The patch that this binder covered on its target, a Roadblock/LAMTOR2 domain-containing protein from Neptunomonas, ran from a largely hydrophobic helix face across the edge of a beta sheet to a second, more polar helix.

The target's sequence: MSQILTKLDKLSGSECSVLFSGTKPIASSFPKDKLLYLKLGHQAFTLIFKQATKTNPDYDEAHIQIGHYRLMCYRVNDTSLFIALLPERSEIHKAQRVLRESRPLFIKMIAKLTQASDKLKPAN

The starting design, an 88-residue minibinder: MEEEDLRRLAEIVEKLRRGEPANVEIPRGEIEDLEEAVRLAEEEFRRLRERSKGRRLPSKAGLRRDEDGKYYIFLTLSPAPLSFEREV

In silico complex, binder last:
Amino acid sequence: MSQILTKLDKLSGSECSVLFSGTKPIASSFPKDKLLYLKLGHQAFTLIFKQATKTNPDYDEAHIQIGHYRLMCYRVNDTSLFIALLPERSEIHKAQRVLRESRPLFIKMIAKLTQASDKLKPAN
Amino acid sequence: MEEEDLRRLAEIVEKLRRGEPANVEIPRGEIEDLEEAVRLAEEEFRRLRERSKGRRLPSKAGLRRDEDGKYYIFLTLSPAPLSFEREV
């Protein structure tokens, strides 16, 4: 799964990225020295979309510019976020297109990884 | 070296928790034509004003030109009063 994100990073120009299902990072290419960006970014974007979707439930993208990096977040569904750490000089529109076109991939990744988790739980 | 970036990000998280102004962008659309971009930004601002009654976010709409010369509309999350901003 992380190899998929590594390929996506090359296409989008991101340095690293992560796919969350709820609070769980189910796939990540973030190195150890960038984990604070991952943690704080997830907290920020969770709060952002909690507020923004009250205004318009269709809002699905948010950015934070923080000096040398831009955090770009795409809301895949109500409980899932994709977050990319982009260097300052990244081609932002290219990254936006790549990430939006990858929505079907993110949905498939989430389904695979949550199906595996659900198989470990008792049947209803 | 990256300590200032992380401090700014942590500050944004705390502002969002407290409902205080934070500089966060919510891009809306990718537009090549300036006149169309202006019309769409004004439409987004009108929608913000209509939908933001009794709500705090988003509070600002504007227009930004990227490195490719394309335009996109951005929205800023803030408890401040609604405003329109052009950055082109």

Every structure and outcome here was computed by a prediction model, and none was measured in an experiment.

At the start, the binder's first helix lay along the target's Tyr37, Leu40, Ala44 and Ile48, while its first strand ran beside the target's Glu61 and His63. Each step made replacements in the running best, the top-ranked binder up to that point.

The first step, P27I, ranked better and was kept. In the binder's first strand, Pro27 had rested against the target's Glu61 and His63. Isoleucine held those contacts and added backbone hydrogen bonds with the target's Asp60 and Glu61. Proline has no amide hydrogen to donate, whereas isoleucine has one and suits strands, so the gain probably came from better pairing with the sheet edge.

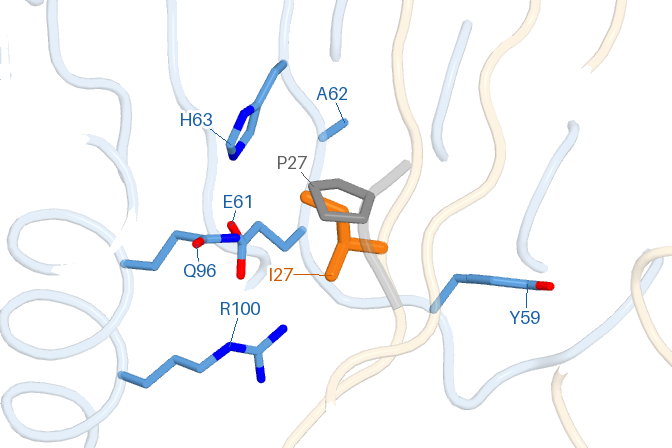
P27I near the target's Glu61, Ala62 and His63, with the old side chain gray, the new one orange and target residues blue. The close-ups each come from a single predicted structure, whose polar contacts are dashed; the text counts only contacts that most of the models share.

L6M with L16F, both in the first helix, ranked worse. Methionine touched the target's Leu36 and Tyr37 just as leucine had. Phenylalanine kept the target's Leu47 and Ile48 but lost Ala44. The ring may have fitted poorly there, though either replacement could have been responsible.

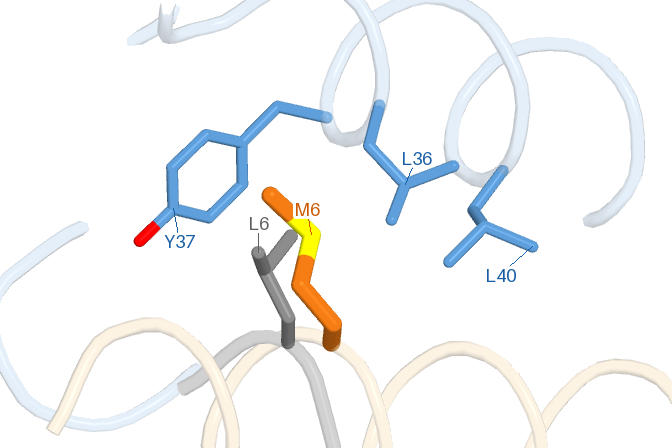
L6M beside the target's Leu36, Tyr37 and Leu40.

Combining L9M, V13A, G29L and D66V ranked far worse. The model could not place this variant reliably, leaving no new contacts to read. The binder's Leu9 had nestled among the target's Tyr37, Leu40, Ile64, Ile66 and Leu71, and its Val13 had met the target's Gln43 and Ala44. Disturbing that packing was a plausible cause, since the other two positions had made little or no contact.

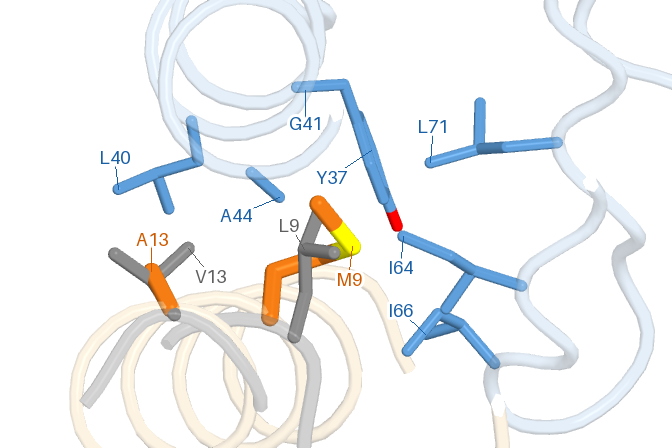
L9M and V13A with the target's Tyr37, Leu40, Ala44, Ile64, Ile66 and Leu71.

R56F ranked better and joined the running best. The arginine, in a binder loop, had found no lasting partner, while phenylalanine lay against the target's Gln51. A flat ring can cover the carbon portion of a polar side chain, and it probably extended the interface in that way.

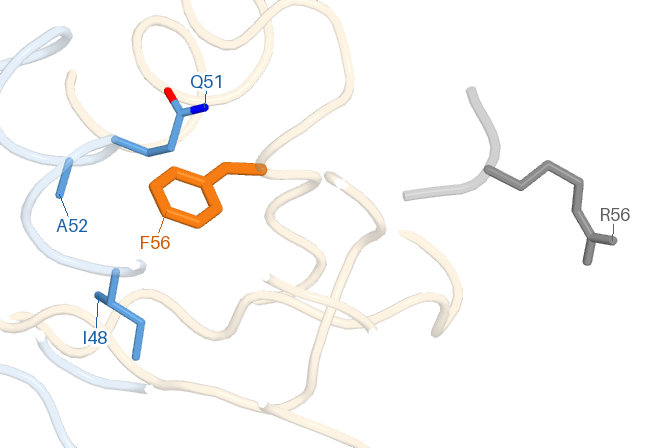
R56F near the target's Ile48, Gln51 and Ala52, with the old binder laid onto the new pose.

On its own, L9M ranked far worse. Methionine still reached the target's Leu40, Ile64, Ile66 and Leu71, but no longer Tyr37. Both side chains are hydrophobic, so this pocket seemed to prefer the branched shape of leucine to a slimmer, more flexible chain.

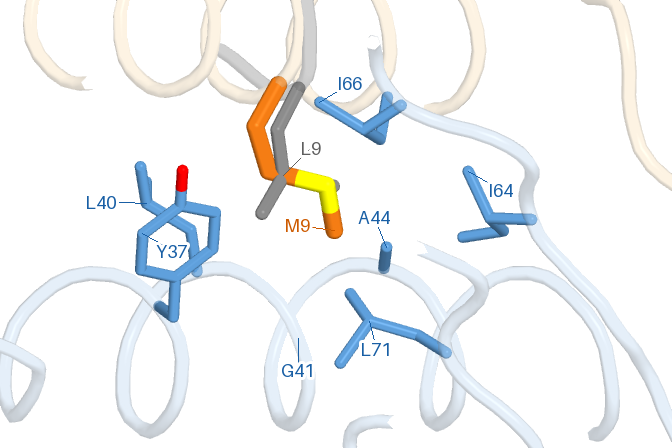
L9M among the target's Tyr37, Leu40, Ile64, Ile66 and Leu71.

V24H left the ranking about the same and was not kept. Valine in the first strand had touched the target's Ile48 and Ile64, and histidine retained only Ile48. Small gains elsewhere, including a hydrogen bond from the binder's Arg64 to the target's Gln96, may have offset the lost packing.

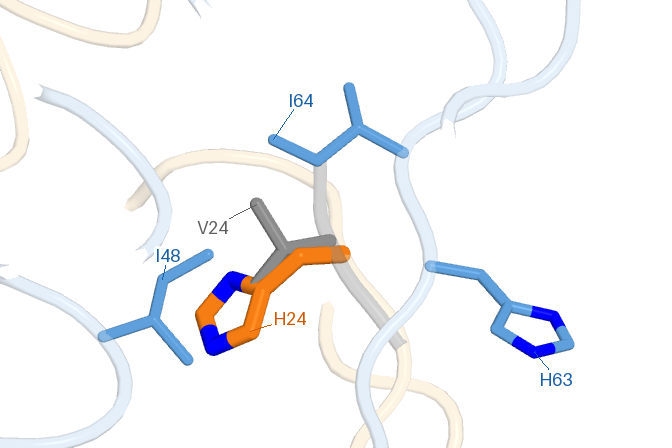
V24H beside the target's Ile48, His63 and Ile64.

A step with L9M, A10D, I12Q and R51H ranked far worse, and its binding arrangement was too uncertain to interpret. L9M had already been costly alone and might have been enough. The variant also put a charge near the target's Leu40, replaced a hydrophobic partner of the target's Ile64 with a polar one, and removed the loop arginine that had hydrogen-bonded to the backbone of the target's Lys54 and Thr55.

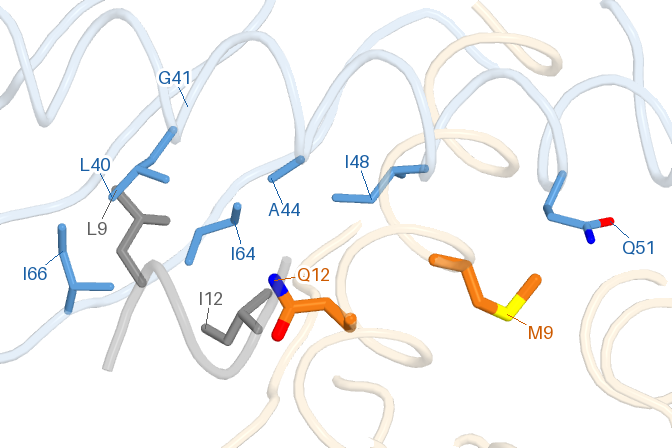
L9M and I12Q near the target's Leu40, Ile64 and Ile66, with the variant laid onto the earlier design's pose.

The ranking was far worse for L9K, A10E and R55S, again without a trustworthy complex. The binder's Arg55 had lacked a steady contact, and its Ala10 had only grazed the target's Leu40. The likeliest problem was lysine at position 9, whose charge would be expensive to bury in a hydrophobic pocket.

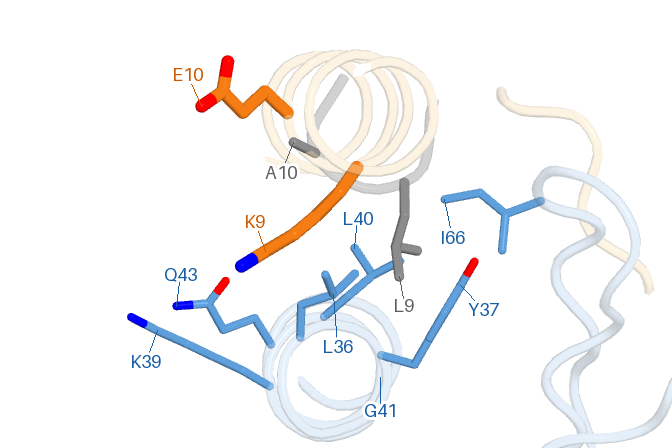
L9K and A10E near the target's Tyr37, Leu40 and Ile66.

Together, N23D, R28F, S52P and E67D ranked better, and all were carried forward. In the first strand, Phe28 leaned on the target's Tyr59 as arginine had. Of the loop positions, 23 stayed marginal, 52 stayed clear of the target, and 67 traded contact with the target's His93 for a light touch on Arg97. Meanwhile the binder's Phe56 shifted from the target's Gln51 to Thr55 and Tyr59. Aromatic packing around Tyr59 may have helped, but no single replacement could be credited.

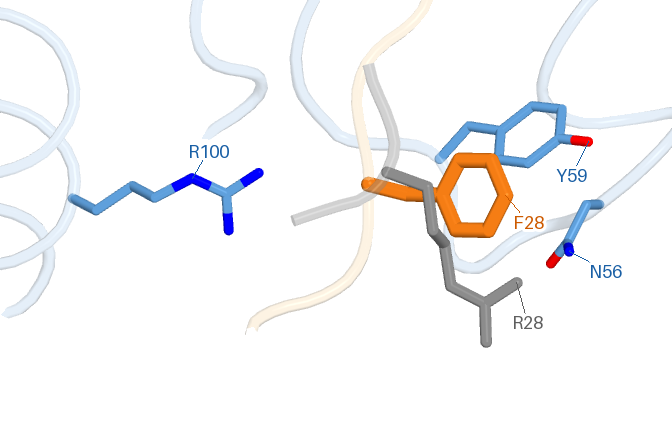
R28F with the target's Asn56, Tyr59 and Arg100.

R51L and D66G ranked better and were also kept. Leu51 merely brushed the target's Thr55, where arginine no longer had a steady contact. Glycine, in the second strand, gave up the aspartate's contact with the target's His93. Any benefit was probably indirect: the binder's Glu30 formed a salt bridge with the target's Arg100, and its Phe28 and Phe56 picked up the target's Asp58 and Gln51, respectively.

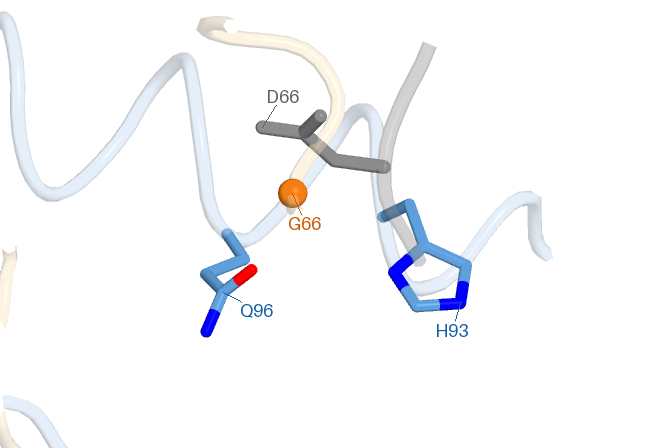
D66G near the target's His93 and Gln96.

The variant carrying D5M, E44V and D67H ranked far worse. Met5 spread over the target's Tyr37, Ile66 and Tyr69 but could not make aspartate's hydrogen bond to His68. In the second helix, Val44 lost glutamate's hydrogen bonds to the target's Asn56 and Tyr59. His67 kept the target's His93 but lost Arg97, a natural partner for an acid. Removing these acidic groups probably cost more than the added hydrophobic contact returned.

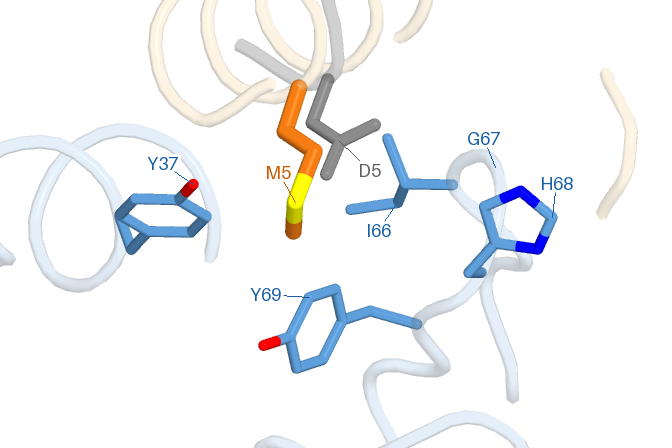
D5M with the target's Tyr37, Ile66, His68 and Tyr69.

F45Y, A61V and R65E ranked better as a group and entered the running best. Binder positions 45 and 61 had no steady target contact before or after, and position 65 only skimmed the target's His93. The contacts did not explain this gain.

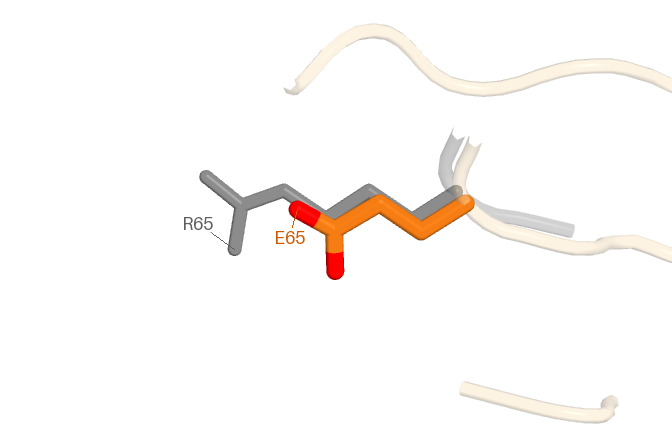
R65E, with no target residue close enough to be drawn.

With R8M the ranking hardly moved, and the running best stayed as it was. Arginine in the first helix had grazed the target's Ile66 and Gly67, while methionine settled against Ile66. Extra hydrophobic contact at this rim apparently added little.

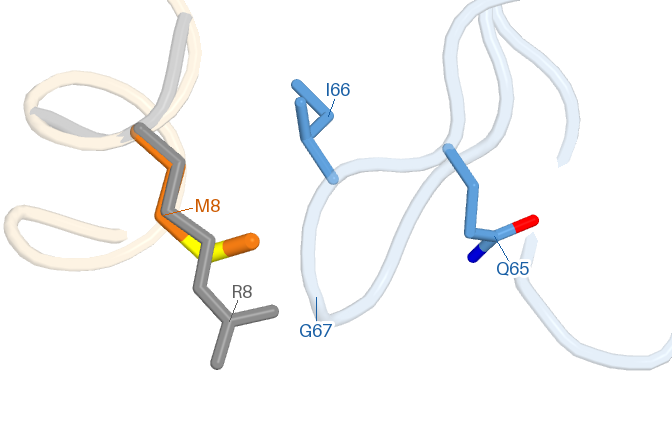
R8M beside the target's Gln65, Ile66 and Gly67.

D5M, I27M, R47K and L75Q together ranked worse. Met27 preserved the strand pairing, Lys47 kept arginine's hydrogen bond to the backbone of the target's Thr55, and Gln75 added one to the target's Tyr59. The clearest loss was at position 5, where methionine left the target's Tyr37 and gave up the hydrogen bonds to His68. That made D5M a suspect, although it was never tried alone.

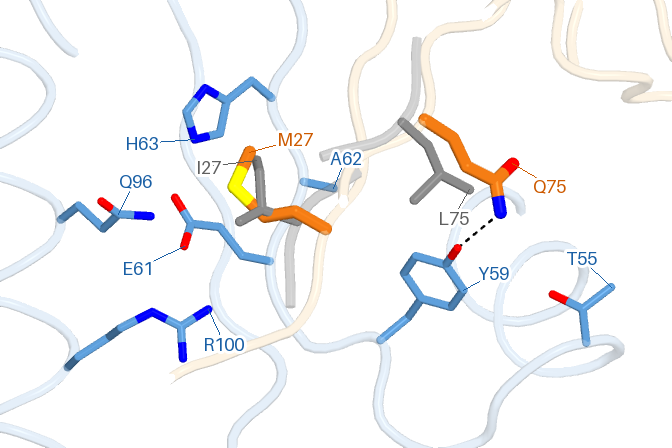
I27M and L75Q near the target's Tyr59, Glu61 and His63.

A step making L6I, R17T and Y72W ranked worse. Ile6 still met the target's Leu36 and Tyr37, and Trp72 still met the target's Gln96 and Arg100. Threonine, much shorter than arginine, lost the hydrogen bond to the target's Gln43. The binder's Glu30 salt bridge and the backbone bond from its Ile27 to the target's Asp60 also disappeared, so several small polar losses may have added up.

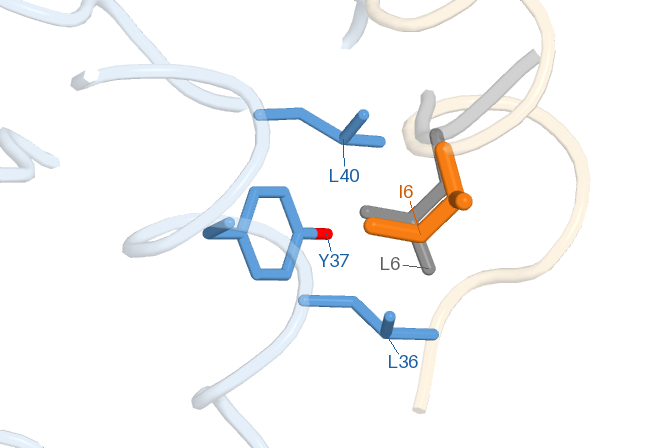
L6I beside the target's Leu36, Tyr37 and Leu40.

L6Q paired with E44M ranked far worse. Glutamine stayed against the target's Leu36 and Tyr37, bringing a polar group to a hydrophobic spot. Methionine still touched the target's Tyr59 but, like valine earlier, could not replace glutamate's hydrogen bonds to Asn56 and Tyr59. Either change could have hurt.

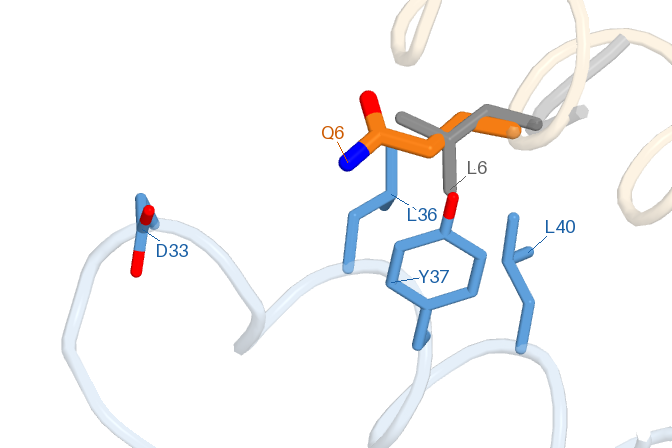
L6Q with the target's Asp33, Leu36, Tyr37 and Leu40.

The best design overall was the one reached with F45Y, A61V and R65E, which also carried N23D, P27I, R28F, R51L, S52P, R56F, D66G and E67D. It ranked far better than the start and had a confidently predicted interface.

Its sequence: MEEEDLRRLAEIVEKLRRGEPADVEIIFGEIEDLEEAVRLAEEEYRRLRELPKGRFLPSKVGLREGDDGKYYIFLTLSPAPLSFEREV

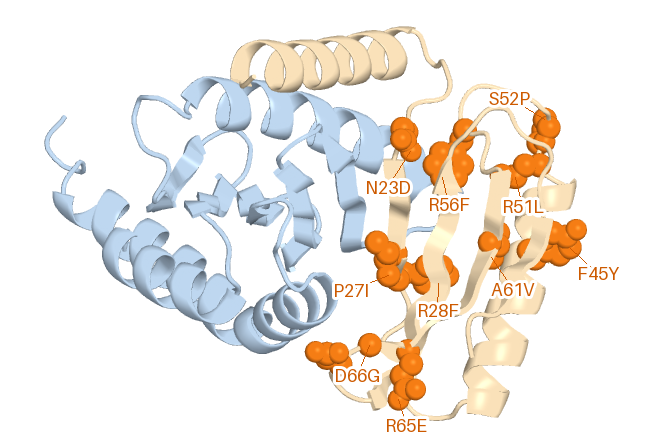
The final complex, with the target pale blue, the binder pale orange and side chains that differ from the start as orange spheres.

For this target, the predictions favored a binder helix with leucine at position 9, in the pocket formed by the target's Tyr37, Leu40, Ile64, Ile66 and Leu71, flanked by aliphatic side chains at binder positions 6, 12, 13 and 16. They also favored a strand residue at 27 able to hydrogen-bond to the target's sheet edge, as isoleucine did, and a phenylalanine at 56 against the target's helix around Gln51. These preferences were best supported at 9, 27 and 56, where replacements were tried alone.

More tentatively, the predictions favored polar partners around that core: the binder's Asp5 for the target's His68, Arg17 for Gln43, Glu44 for Asn56 and Tyr59, and acids at 30 and 67 facing the target's Arg100 and Arg97. The things to avoid were proline at 27, methionine or a charge at 9, and trading the hydrogen-bonding acids at 5 and 44 for hydrophobic side chains.